A binder for this site on a bacterial toxin had to cover a small hydrophobic patch while accommodating the charged side chains and exposed backbone around it. Burying hydrocarbon is generally favorable, but polar groups stripped of water need new partners.

Target sequence: MAKFVLSPQAQKSLTQIQRYTFENYGKQQTSLYLNGLRKRMQQLAKSPLDGKPRSEIKTGYYSYYERRHTIYYRIRDTHIDIIDILHQSMEPDRHL

Starting nanobody: QVQLVESGGALVQPGGSLRLSCAASGFTSKIYVTRWYRQAPGKEREWVAGIYSGNGSTSYEDSVKGRFTISRDDARNTVYLQMNSLKPEDTAVYYCAALAEDPDDPDRYVNYWGQGTQVTVSS

This is the structural model for those sequences.
């Protein structure tokens, strides 16, 4: 059973995304957006090779662009670790 | 000594088939992903196919989908690339690469590369 595990920083980032989206777009859009991110992470756990290798950041890192955010993860034996979720305007080498 | 050794490259006619092998030896840590890449003369190395060890899920570059199949034989520590319906544009040196756990640090990774095997598709 493929799973994803959120790092402490990824958990903080999701909370910030939830807060920002709620304050700017309301409850329904927040639910849709966060559910979309969660579903993407579940899909990546099943098919981790769908993301792009990002060895220029760090060996073993992968990324996947989802709407306005990029999901950064690494592949483990039976799951993926979500390293962080960064807004498209953020440079990964400053935040990872 | 950690090694990846590719084999099976040959000269074949258009429409032909080949099976490449990537034999892994000397690994003391987990291989998470095995991938095939290829490099044609004067071109950049490009990804072709990959297989995830956790559940066997595969992924393919679009131009090879339906023609190439990556598979794994865990008993022999070998990953295969079955290439069917070969075209002249498939001519390249084929490399296998493994993303593995760093044997000294399970939170880090090492990429290992083979030396390559030549595939030539020509009449």
């Amino acid at each position: 059973m493929a799973k994803f595990v959120l790092s402490p920083q990824a958990q903080k980032s999701l909370t910030q995304i939830q807060r920002y989206t709620f304050e700017n777009y309301g409850k329904q859009q927040t639910s849709l957006y966060l559910n979309g991110l969660r579903k993407r992470m579940q899909q990546l756990a099943k098919s981790p090779l769908d993301g792009k290798p990002r060895s220029e950041i760090k060996t073993g890192y992968y990324s996947y662009y989802e709407r306005r955010h990029t999901i950064y993860y690494r592949i483990r034996d039976t799951h993926i670790d979500i390293i962080d979720i960064l807004h498209q305007s953020m440079e990964p080498d400053r935040h990872l | 000594q950690v090694q990846l050794v590719e084999s099976g490259g040959a000269l074949v006619q258009p429409g032909g088939s080949l099976r490449l092998s990537c034999a892994a030896s000397g690994f003391t840590s987990k291989i998470y992903v095995t991938r095939w890449y290829r490099q044609a003369p004067g071109k950049e190395r490009e990804w072709v196919a990959g297989i995830y060890s956790g559940n066997g899920s595969t992924s393919y570059e679009d131009s090879v989908k339906g023609r190439f199949t990556i598979s794994r034989d865990d008993a022999r520590n070998t990953v295969y690339l079955q290439m069917n319906s070969l075209k002249p544009e498939d001519t390249a040196v084929y490399y296998c690469a493994a993303l593995a756990e760093d044997p000294d640090d399970p939170d880090r990774y090492v990429n290992y590369w083979g030396q390559g095997t030549q595939v030539t598709v020509s009449s």

No experiment stood behind these structures or binding outcomes; all were predictions. Numbering is sequential along each chain. Every replacement was made in the binder, on the best design so far, called the baseline.

## Design 1

Arg35 to Lys, Asp107 to Trp and Asn111 to Asp came first. Arg35 had hydrogen-bonded to target Tyr62, Asp107 had formed salt bridges with target Arg74 and Arg76, and Asn111 had grazed the surface.

With these present, the predicted hold loosened sharply. No reliable pose emerged, so the loss of Asp107's charge was only one possible cause.

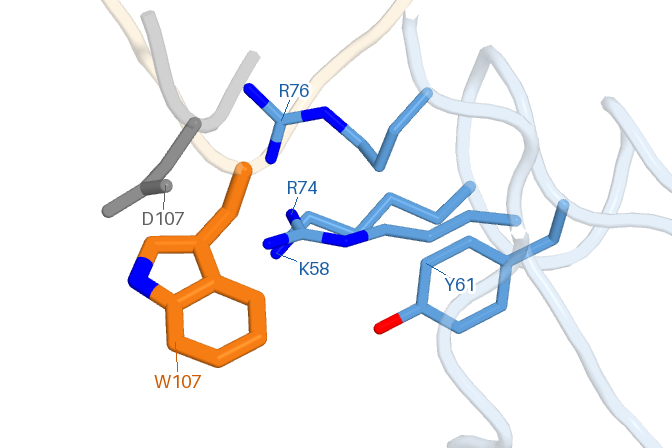
Asp107 to Trp, overlaid on the earlier pose, with the old side chain gray, the new orange, and target residues including Arg74 and Arg76 blue. The close-ups each come from a single predicted structure, whose polar contacts are dashed; the text follows the consensus of the predictions, so the two can differ.

## Design 2

Tyr32 to Leu, Tyr52 to Leu and Tyr109 to Asp removed an aromatic ring from each binding loop. Tyr32 had touched target Arg76 and Asp77; Tyr52, the target's hydrophobic patch of Pro48, Leu49 and Ile75; and Tyr109, target Thr59, Gly60, Arg74 and Ile75.

The modelled interaction benefited, and this became the baseline. Leu32 still met target Arg76, and Leu52 covered the patch. Asp109 paired with target Arg74 and Arg76, and binder Glu101 also reached the latter. Better charge matching plausibly helped, though no replacement was isolated.

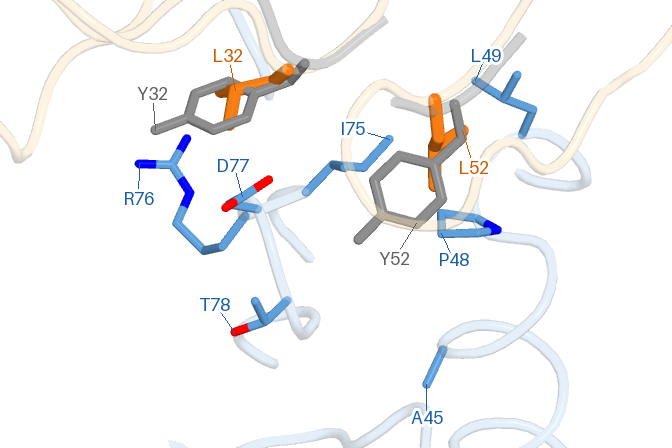
Tyr52 to Leu and Tyr32 to Leu, near target Pro48, Leu49, Ile75 and Arg76.

## Design 3

Leu32 to Tyr, Asn55 to Trp and Ser59 to Phe changed residues that had contacted the target's Arg76, Lys46 backbone and Leu49, respectively.

Introducing them gave a steep decline in predicted binding. All three rings found contacts, but Asn55's hydrogen bond and binder Glu101's salt bridge disappeared. The added bulk may have disturbed the fit.

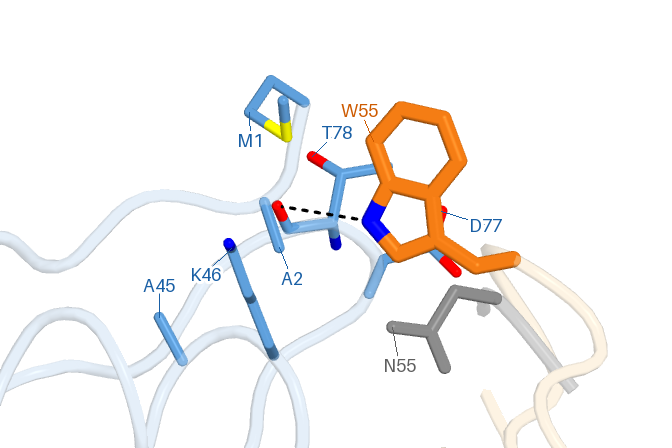
Asn55 to Trp, near target Ala2, Lys46 and Thr78.

## Design 4

Leu32 to Ala, Ser59 to Asp and Asp109 to Glu altered the partners of target Arg76, Leu49 and the arginine pair, respectively.

The computed hold loosened greatly. The binder adopted a different pose, with Glu109 meeting target Tyr20, Tyr25 and Arg68. A charge beside the hydrophobic patch may have disfavored the original placement.

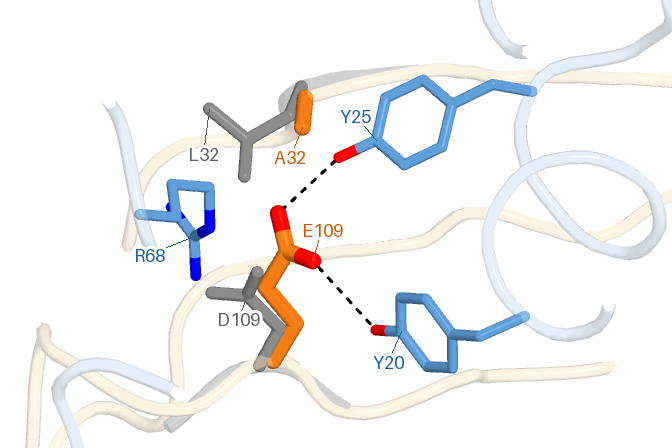
Asp109 to Glu and Leu32 to Ala, near target Tyr20, Tyr25 and Arg68, with the old binder overlaid on the new pose.

## Design 5

Leu32 to Asn accompanied Val33 to Trp. Leu32 had rested against target Arg76, and Val33 against target Leu49 and Ile75.

The predicted interaction suffered badly. Trp33 kept valine's partners and Asn32 bonded to target Asp77's backbone, but binder Leu52 left target Pro48 and Leu49, and binder Asn55 lost its hydrogen bond. Crowding by tryptophan was one plausible explanation.

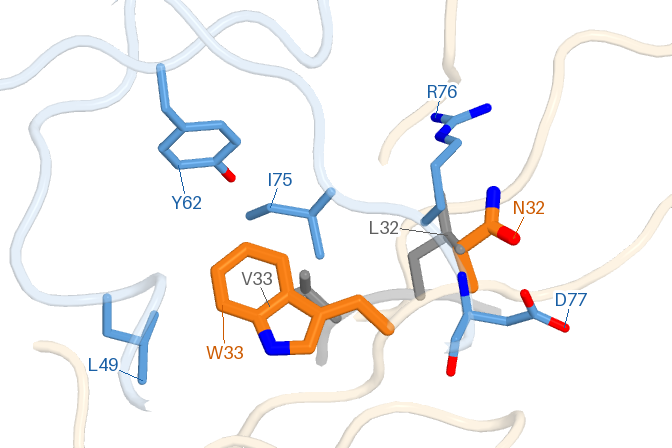
Val33 to Trp and Leu32 to Asn, near target Leu49, Ile75 and Asp77.

## Design 6

Arg35 to Leu came with Ser57 to Asp. Arg35 had bonded to target Tyr62, while Ser57 had brushed target Lys46, Ser47 and Leu49.

The pair brought no real shift in predicted binding and was not kept. Leu35 touched target Leu49, and Asp57 hydrogen-bonded to target Ser47; gains and losses may have cancelled.

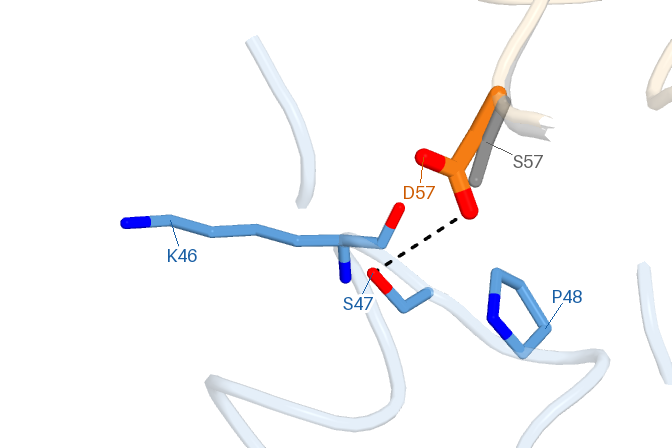
Ser57 to Asp, near target Lys46, Ser47 and Pro48.

## Design 7

Leu52 to Phe, Asn55 to Asp and Leu99 to Pro changed residues contacting the target's hydrophobic patch, Lys46 backbone and Gly60, respectively.

With these present, the modelled hold weakened severely, leaving no dependable pose to interpret. In principle, aspartate lacks asparagine's side-chain hydrogen-bond donor, and proline can distort a loop.

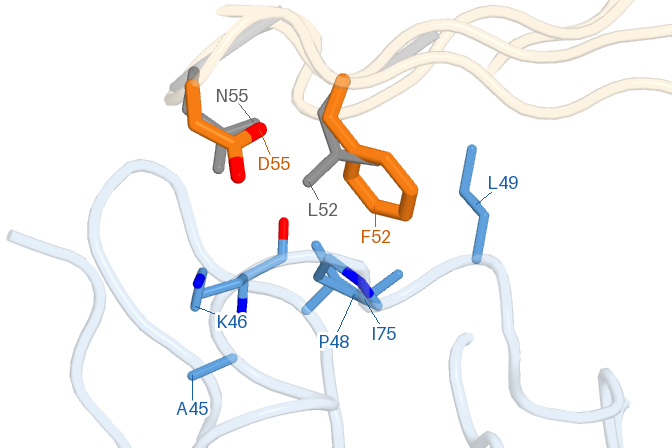
Leu52 to Phe and Asn55 to Asp, overlaid on the earlier pose near target Lys46, Pro48 and Leu49.

## Design 8

Arg35 to Phe, alone, replaced the hydrogen-bond partner of target Tyr62.

The computed interaction benefited, and Phe35 joined the baseline. The ring only skimmed target Leu49 and Tyr62, while binder Ser57 gained a bond to target Lys46's backbone. An uncharged ring may have suited the patch's edge, although such light contacts explained little.

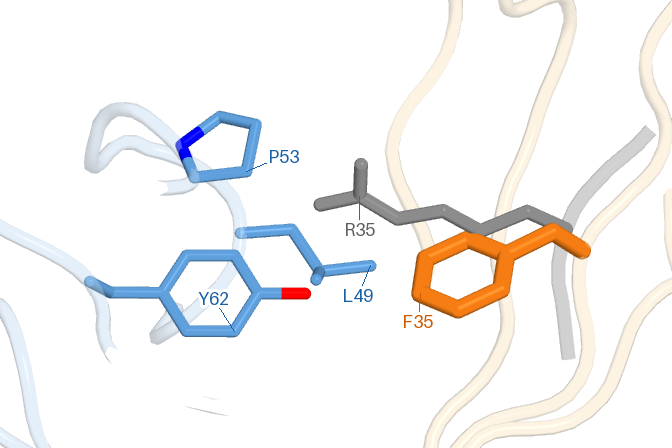
Arg35 to Phe, near target Leu49, Pro53 and Tyr62.

## Design 9

Ser57 to Thr accompanied Pro106 to Asp. Ser57 had bonded to target Lys46's backbone, and Pro106 had lightly touched the target's arginine pair.

Introducing both left predicted binding about level, and the baseline stood. Thr57 preserved the bond, and Asp106 formed no salt bridge, suggesting that merely placing an acid near arginines was insufficient.

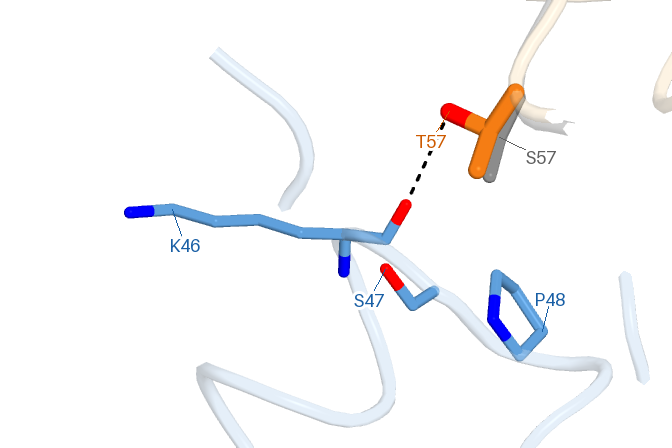
Ser57 to Thr, near target Lys46 and Ser47.

## Design 10

Leu52 to Val came with Asn111 to Leu. Leu52 had covered the hydrophobic patch, and Asn111 had grazed target Ser55 and Thr59.

With both present, the predicted hold tightened, making a new baseline. Val52 retained target Pro48 and Leu49 but not Ile75, and Leu111 scarcely reached target Thr59. These contacts did not explain the gain.

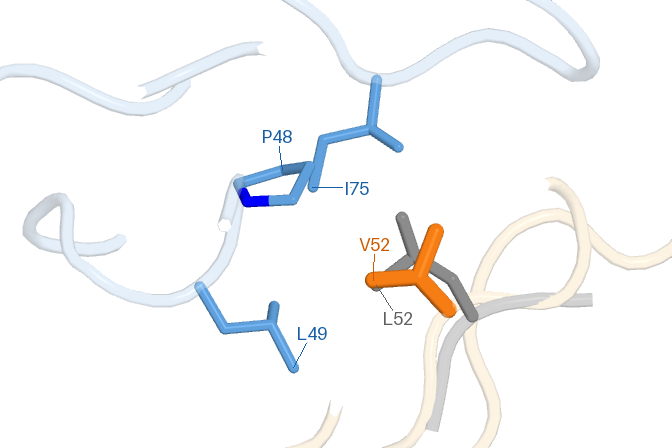
Leu52 to Val, near target Pro48, Leu49 and Ile75.

## Design 11

Leu32 to Val, Phe35 to Thr and Asp109 to Ile changed residues that had met the target at Arg76, the patch's edge and both arginines, respectively.

The modelled interaction suffered heavily. Val32 kept its partner, Thr35 made no lasting contact, and Ile109 touched only target Gly60. Losing the ring and the salt bridges together may have been responsible.

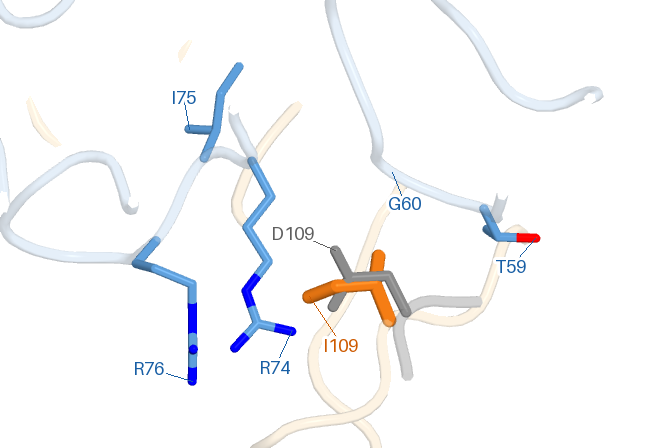
Asp109 to Ile, near target Gly60, Arg74 and Arg76.

## Design 12

Ser57 to His accompanied Val110 to Phe. In this baseline Ser57 had only brushed target Lys46, Ser47 and Pro48, and Val110 had skimmed target Thr59.

They produced no appreciable shift in computed binding and were dropped. His57 lay against target Ser47, Pro48 and Leu49 and added a backbone hydrogen bond, while Phe110 stayed peripheral. Extra contact here apparently bought little.

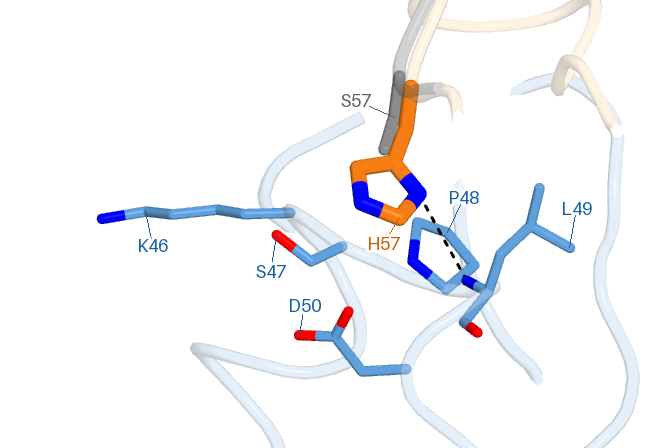
Ser57 to His, near target Ser47, Pro48 and Leu49.

## Design 13

Phe35 to Met, Gly54 to Asp and Leu111 to Gly altered light contacts with the target at the patch's edge, Asp77 and Thr59, respectively.

The predicted hold loosened. Met35 and Gly111 made little contact, while Asp54 pressed against target Asp77 and Thr78. Repulsion between the acids, or loss of the ring, could have contributed.

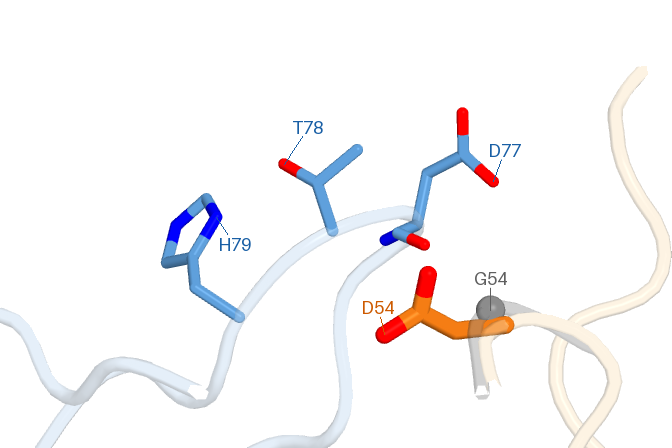
Gly54 to Asp, near target Asp77 and Thr78.

## Design 14

Ser59 to Leu changed a residue lying against target Leu49.

The modelled interaction was essentially unaffected, so serine stayed. Leucine found no additional partner, which perhaps explained why its greater hydrophobicity added nothing.

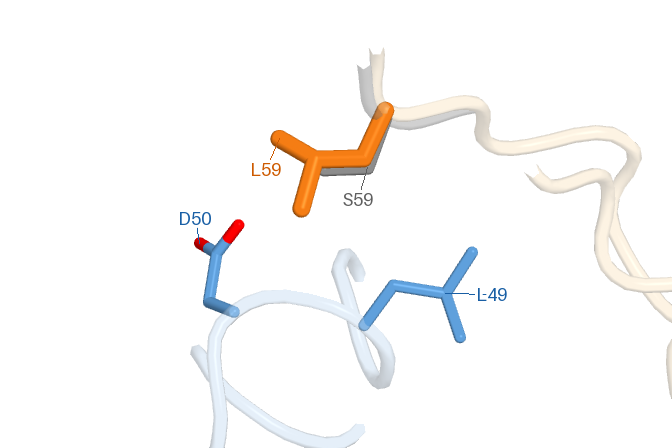
Ser59 to Leu, near target Leu49 and Asp50.

## Design 15

Arg108 to Thr removed a positive side chain that had grazed target Lys58 and Arg74.

Introducing it gave no clear shift in predicted binding, and the baseline remained. Threonine touched the same residues just as faintly, suggesting a peripheral position.

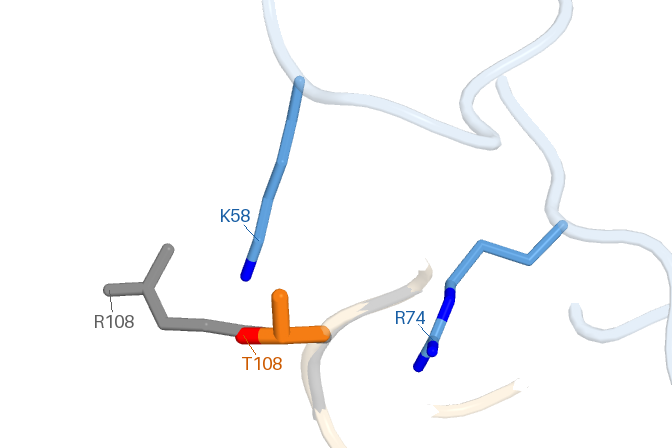
Arg108 to Thr, near target Lys58 and Arg74.

## Design 16

Asp109 to Gln neutralized a salt-bridge partner of target Arg74 and Arg76.

With glutamine present, the computed hold stayed about the same, and aspartate was retained. Gln109 hydrogen-bonded to target Ile75's backbone, while binder Asp107 took over a salt bridge to target Arg74, probably compensating.

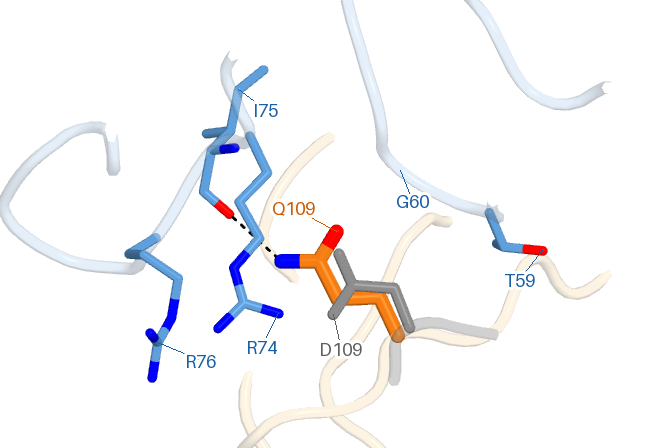
Asp109 to Gln, near target Arg74, Ile75 and Arg76.

## Design 17

Ser57 to Gly, Arg108 to Thr and Asp109 to Asn changed two lightly engaged residues and the acid bridging the target's arginines.

The predicted interaction suffered. Asn109 touched target Thr59 and Gly60 without glutamine's hydrogen bond, and binder Asp107 paired with target Arg76 rather than Arg74. Compensation may have been poorer, although Gly57 could also have mattered; Thr108 alone had been neutral.

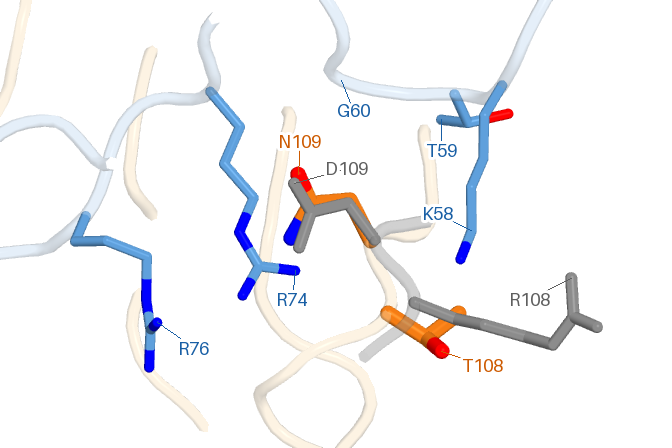
Asp109 to Asn and Arg108 to Thr, near target Lys58, Thr59, Arg74 and Arg76.

## What the predictions favored

Design 10 was the best overall, with far better predicted binding than the start. It carried Tyr32 to Leu, Arg35 to Phe, Tyr52 to Val, Tyr109 to Asp and Asn111 to Leu.

Final sequence: QVQLVESGGALVQPGGSLRLSCAASGFTSKILVTFWYRQAPGKEREWVAGIVSGNGSTSYEDSVKGRFTISRDDARNTVYLQMNSLKPEDTAVYYCAALAEDPDDPDRDVLYWGQGTQVTVSS

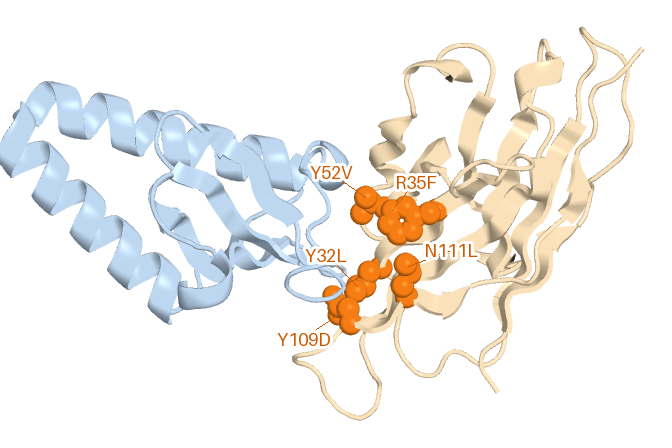
The final complex, with the target pale blue, the binder pale orange, and side chains differing from the start as orange spheres.

The predictions favored compact aliphatic residues at binder positions 33 and 52 over the hydrophobic patch, with Leu32 against target Arg76. Phe35, at the patch's edge, gave the only gain traced to a single replacement.

Around this core they favored polar partners: binder Lys30 for target Asp77, binder Asn55 for the backbone of target Ala45 and Lys46, and binder Glu101 and Asp109 for the arginines. Glutamine could substitute at binder position 109, and positions 57, 59 and 108 tolerated some variation.

The features to avoid were less certain, because they appeared only in combined replacements: large aromatics at binder positions 33, 55 or 107, acids at 54, 55 or 59, and a residue at 109 that made neither salt bridges nor a hydrogen bond.